Student: This site on the Fe-S cluster assembly protein IscX, from Chloroflexota, mixes many acidic side chains with exposed leucines and a tyrosine. How does an antibody cover the greasy parts while accommodating the charges?

The target is: MLDWESSHALARALMVVHPDADLDSLGLEQLNAWILELPGFADDPNLVNDGILTDVLRDWYEEVTLDGAN

The starting antibody Fv is: VH: QVQLVQSGAEVKKPGSSVKVSCKASGGSLSKYVVSWVRQAPGQGLEWMGWIKASNGKTNYAQKFQGRVIITADESSNTAYMELNSLKSEDTAVYYCAKGPDYEDDSSSSSTRLALDIWGQGTMVTVSS VL: DIVLTQTPLSLPVSLGDQASISCRSSQSNPLYALLSEYHWYLQKPGQSPKLLIYKTSNRASGVPDRFSGSGSGTDFTLKISRVEAEDLGVYFCSQMEPHFRITFGAGTKLELK

Tutor: All structures and outcomes here come from computation, not experiment. Numbering is sequential along each chain. Initially, both antibody chains surround target Leu66, the light chain covers target Arg58 and Tyr61, and heavy-chain Lys52 and Arg112 pair with target Asp67 and Asp59.

Student: Is heavy-chain Trp50 to Tyr with light-chain Phe100 to Asp better, worse or a tie?

Tutor: Worse, by prediction. The smaller Tyr50 keeps target Leu66 but loses Thr65, while Asp100 trades target Glu62 and Leu66 for Thr65. A carboxylate probably suits this greasy, acidic patch poorly.

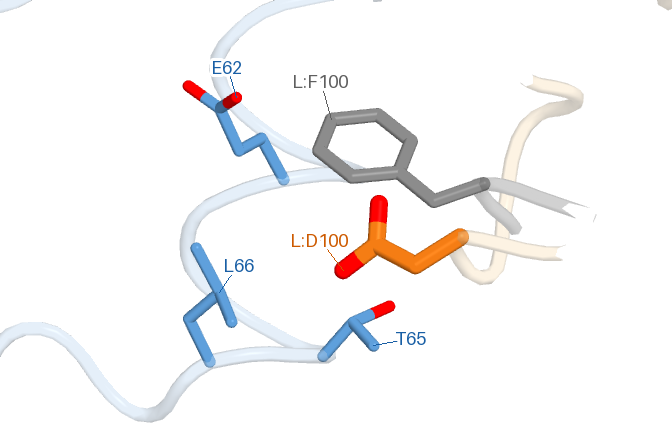
Light-chain Phe100 (gray) to Asp (orange), with target Glu62, Thr65 and Leu66 (blue). Throughout, dashed lines are the polar contacts of just the one model drawn; the discussion ignores those that don't recur across predictions.

Student: Does heavy-chain Arg112 to Gln with light-chain Pro98 to Trp improve complementarity?

Tutor: No, predicted binding worsens sharply. The arginine's salt bridge to target Asp59 and the proline's contact with target Tyr61 are both at stake, but the variant cannot be placed reliably, so the cause is uncertain.

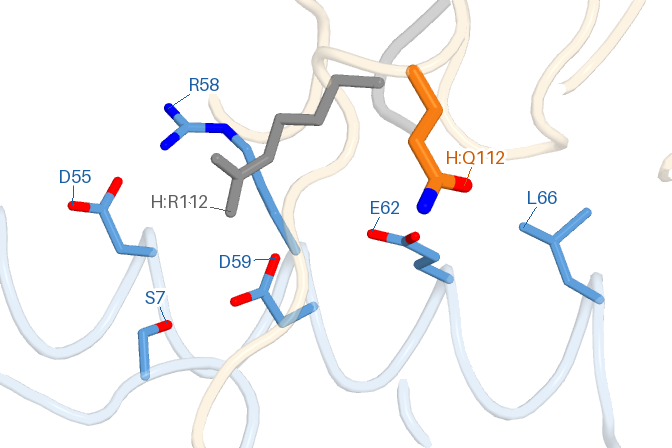
Heavy-chain Arg112 to Gln, overlaid on the earlier pose near target Asp59 and Glu62.

Student: What's the effect of heavy-chain Val33 to Phe with light-chain Leu35 to Ser?

Tutor: Strongly negative in the model, with no dependable pose. Val33 touches target Leu66, where phenylalanine may crowd. Leu35 covers target Thr54, Leu57, Arg58 and Tyr61, probably too much surface for serine.

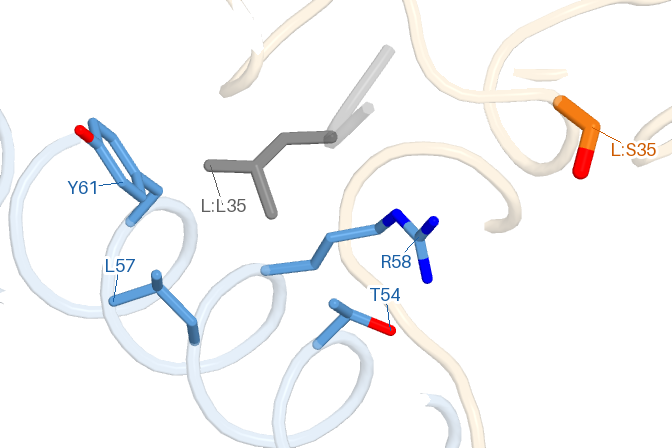
Light-chain Leu35 to Ser, overlaid on the earlier pose near target Leu57 and Tyr61.

Student: How would you tag heavy-chain Ser110 to Glu with light-chain Leu31 to Phe?

Tutor: Worse, as computed. Neither residue at 110 holds a steady contact, while position 31 moves from target Asp24 to Leu28 and Leu57. These contacts don't explain the decline.

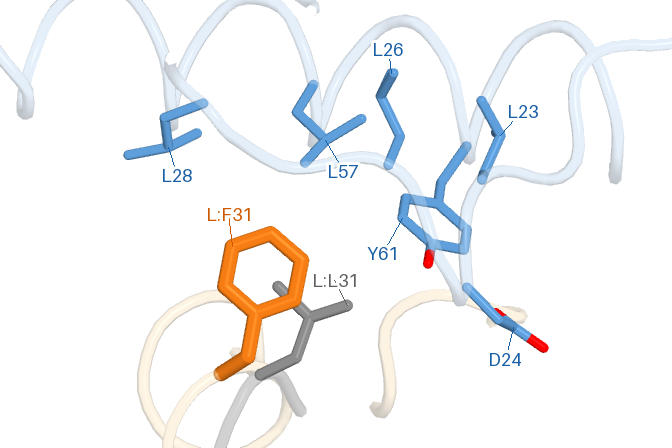
Light-chain Leu31 to Phe, with target Asp24, Leu28 and Leu57.

Student: Does heavy-chain Tyr102 to Trp with light-chain Tyr32 to Trp improve the fit?

Tutor: No, expected binding is about unchanged. Trp102 lies against target Glu62, Leu66 and Asp67, whereas tyrosine only grazes the target. But Trp32 loses the hydrogen bond to target Asp24, and heavy-chain Val33 leaves target Leu66, so gains and losses may cancel.

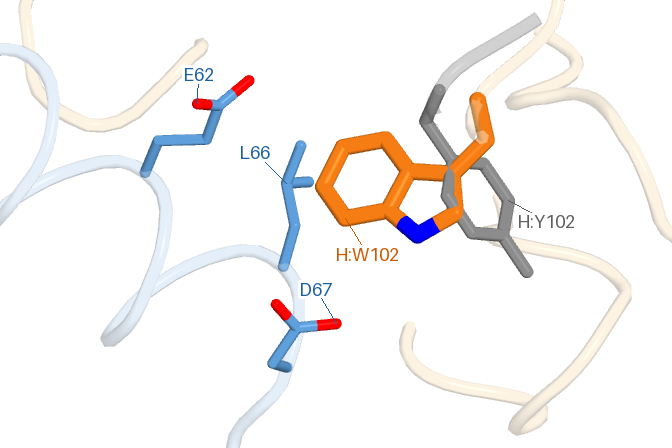
Heavy-chain Tyr102 to Trp, overlaid on the new pose near target Glu62, Leu66 and Asp67.

Student: What about heavy-chain Ser110 to Pro with heavy-chain Thr111 to Ser?

Tutor: Neutral, by prediction. Neither position steadily touches the target before or after, which probably explains the tolerance.

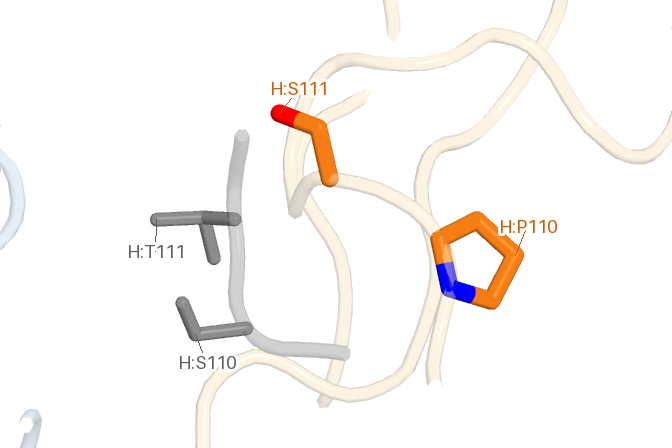
Heavy-chain Ser110 to Pro and Thr111 to Ser, overlaid on the new pose.

Student: Better, worse or tie for heavy-chain Val33 to Ile with light-chain His99 to Glu?

Tutor: Worse, as modelled. The original residues touch target Leu66 and Tyr61 respectively, and the new contacts are unresolved. Nearby target Asp24 might repel the glutamate.

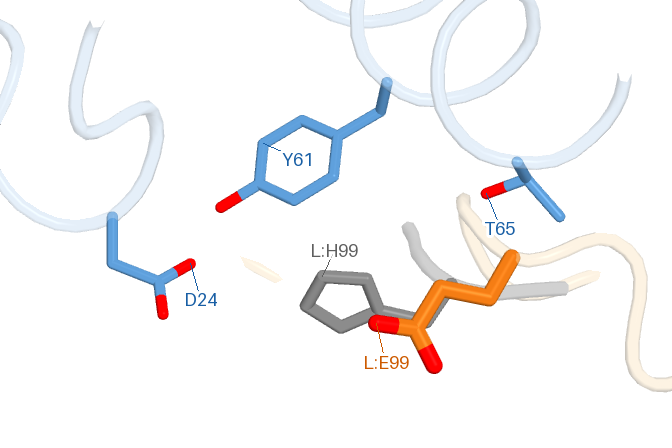
Light-chain His99 to Glu, with target Asp24 and Tyr61.

Student: Does heavy-chain Arg112 to Gly with light-chain Pro98 to Gly improve complementarity?

Tutor: No, predicted binding is much worse, and no trustworthy pose emerges. The side chains meeting target Asp59 and Tyr61 are gone, and glycine may also loosen both loops.

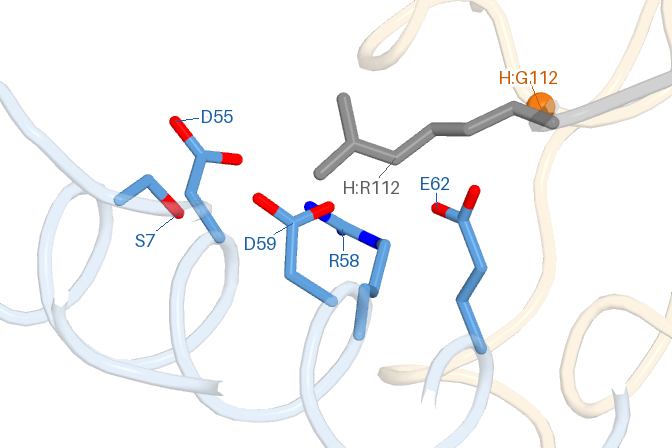
Heavy-chain Arg112 to Gly, overlaid on the earlier pose near target Asp59 and Glu62.

Student: What's the effect of heavy-chain Asp105 to Tyr with light-chain Phe100 to Leu?

Tutor: Strongly positive in the predictions, so this variant replaces the starting design as the incumbent. Unlike the aspartate, Tyr105 touches and hydrogen-bonds to target His8. Leu100 keeps target Glu62 and Leu66 and adds Thr65, perhaps fitting the helix better than a flat ring. Heavy-chain Arg112 also gains a salt bridge to target Glu63.

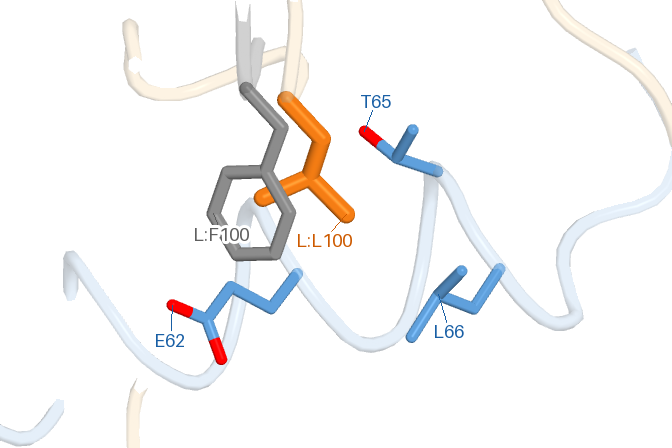
Light-chain Phe100 to Leu, with target Glu62, Thr65 and Leu66.

Student: How would you tag heavy-chain Glu103 to Tyr with heavy-chain Tyr105 to Asp?

Tutor: A computed tie, so the incumbent stays. Position 103 has no steady contact either way, and Asp105 only brushes target His8. That suggests light-chain Leu100 supplies much of the preceding gain, although new contacts from heavy-chain Tyr102 to target Glu63, Leu66 and Asp67 could be compensating.

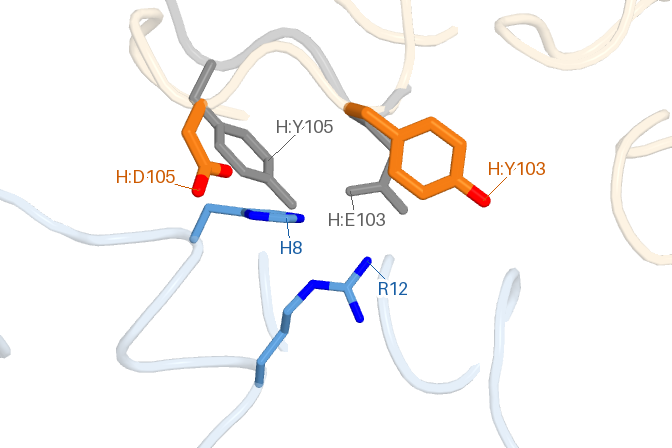
Heavy-chain Glu103 to Tyr and Tyr105 to Asp, with target His8 and Arg12.

Student: Does heavy-chain Lys57 to Pro with light-chain Leu35 to Asp improve the fit?

Tutor: No, modelled binding falls steeply. Proline cannot donate lysine's hydrogen bonds to the backbone of target Val64, Thr65 and Gly68. Asp35 lets go of the patch around target Leu57 and Tyr61, where burying a charge is probably costly. The pose shifts, and light-chain Tyr32 loses target Asp24.

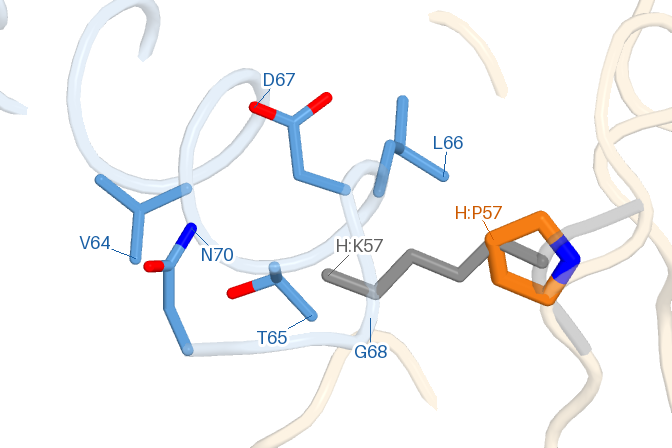
Heavy-chain Lys57 to Pro, with target Val64, Thr65 and Gly68.

Student: And the effect of light-chain Leu35 to His with light-chain Leu100 to Ser?

Tutor: Strongly negative, by prediction. Polar residues replace the leucines covering target Leu57, Tyr61 and Leu66. Lost hydrophobic packing is plausible, but there is no reliable pose to confirm it.

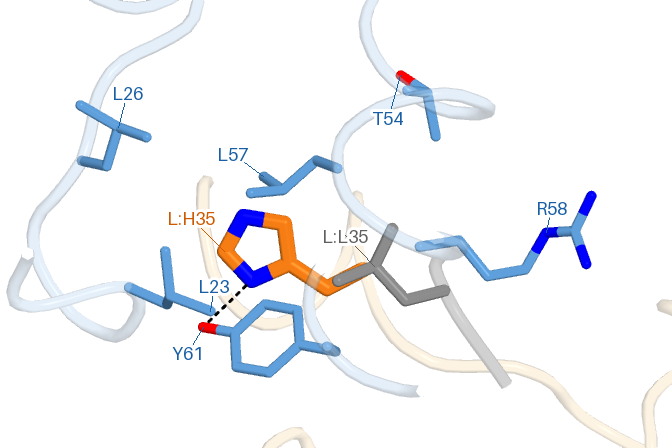
Light-chain Leu35 to His, with target Leu57, Arg58 and Tyr61.

Student: Better, worse or tie for light-chain Tyr32 to Phe with light-chain Leu100 to Tyr?

Tutor: Far worse, as computed. Phe32 lacks the hydroxyl that bonds to target Asp24. Tyr100 keeps leucine's partners and adds a hydrogen bond to target Glu62, yet heavy-chain Arg112 loses target His8 and Glu63. The larger ring may disturb that network.

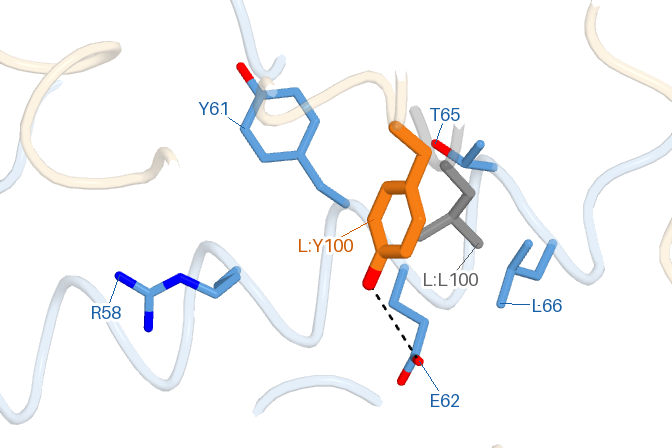
Light-chain Leu100 to Tyr, with target Glu62, Thr65 and Leu66.

Student: Does heavy-chain Glu103 to Thr with light-chain Leu34 to Pro improve complementarity?

Tutor: No, expected binding worsens. Position 103 remains unengaged, and Pro34 keeps the backbone hydrogen bond to target Arg58 but loses Thr54. Heavy-chain Lys57 loses target Val64 and Leu66 as its neighbours gain target Asn70. Proline's rigidity may alter how the antibody sits.

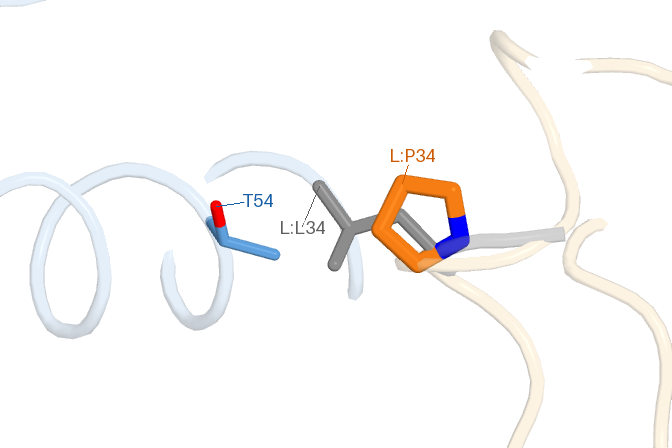
Light-chain Leu34 to Pro, with target Thr54.

Student: What's the effect of heavy-chain Lys57 to Arg with light-chain His99 to Arg?

Tutor: Positive in the model, and both swaps join the incumbent. Arg57 preserves the hydrogen bonds to the target backbone. Arg99 stays against target Tyr61 and adds a salt bridge to target Asp24, a plausible source of the gain, though neither swap is tested alone.

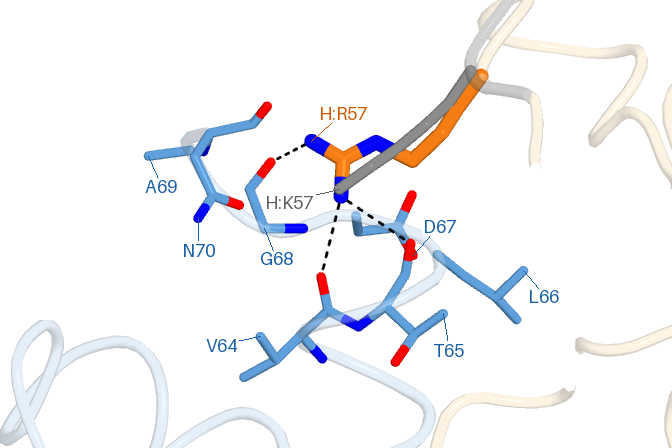
Heavy-chain Lys57 to Arg, with target Val64, Thr65 and Gly68.

Student: How would you tag light-chain Tyr32 to Lys with light-chain Leu34 to Ala?

Tutor: A predicted tie, leaving the incumbent in place. Lys32 trades tyrosine's hydrogen bond and packing for a salt bridge to target Asp24. Ala34, like proline, keeps target Arg58 and loses Thr54, so that loss alone probably doesn't explain the proline variant.

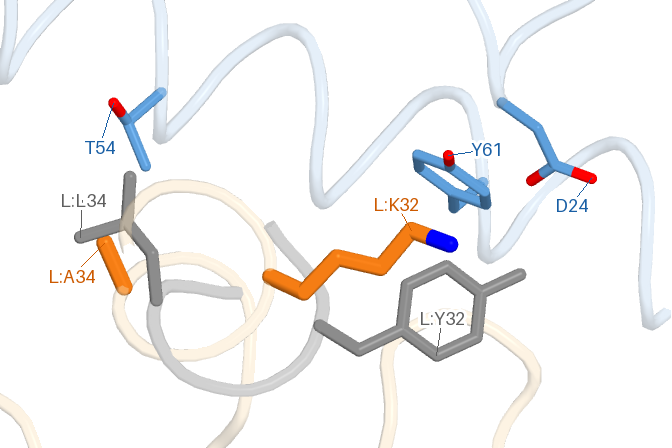
Light-chain Tyr32 to Lys and Leu34 to Ala, with target Asp24, Thr54 and Tyr61.

Student: Which design is best overall?

Tutor: The one with heavy-chain Arg57 and Tyr105 and light-chain Arg99 and Leu100. It is predicted to be far better than the start, with a confidently modelled interface.

Its sequence is: VH: QVQLVQSGAEVKKPGSSVKVSCKASGGSLSKYVVSWVRQAPGQGLEWMGWIKASNGRTNYAQKFQGRVIITADESSNTAYMELNSLKSEDTAVYYCAKGPDYEDYSSSSSTRLALDIWGQGTMVTVSS VL: DIVLTQTPLSLPVSLGDQASISCRSSQSNPLYALLSEYHWYLQKPGQSPKLLIYKTSNRASGVPDRFSGSGSGTDFTLKISRVEAEDLGVYFCSQMEPRLRITFGAGTKLELK

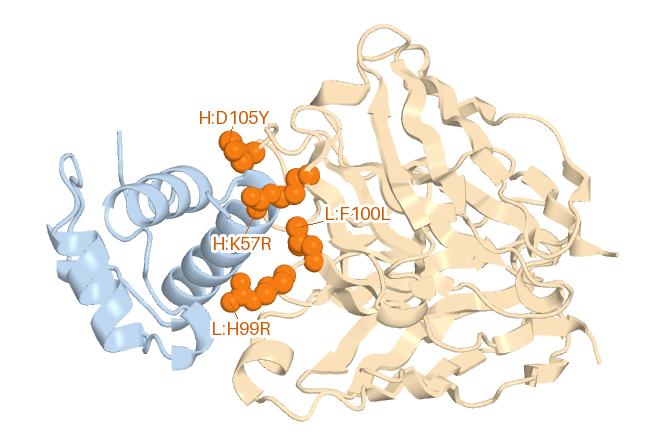
The final complex, with the target pale blue, the binder pale orange and changed side chains as orange spheres.

Student: So what does this target want?

Tutor: With swaps made in pairs, individual roles are inferred. The predictions favor leucines at light-chain 35, against target Leu57 and Tyr61, and at light-chain 100, joining heavy-chain Val33 and Trp50 around target Leu66.

Around that core, they favor positive charges and hydrogen-bond donors: heavy-chain Arg112 for target Glu62 and Glu63, heavy-chain Lys52 for target Asp67, and arginine or lysine at heavy-chain 57 for the backbone where the target helix ends. Target Asp24 suits light-chain Arg99 plus tyrosine or lysine at light-chain 32.

They disfavor polar replacements for either leucine, an acid at light-chain 99, proline at heavy-chain 57 or light-chain 34, and replacing heavy-chain Arg112 together with light-chain Pro98.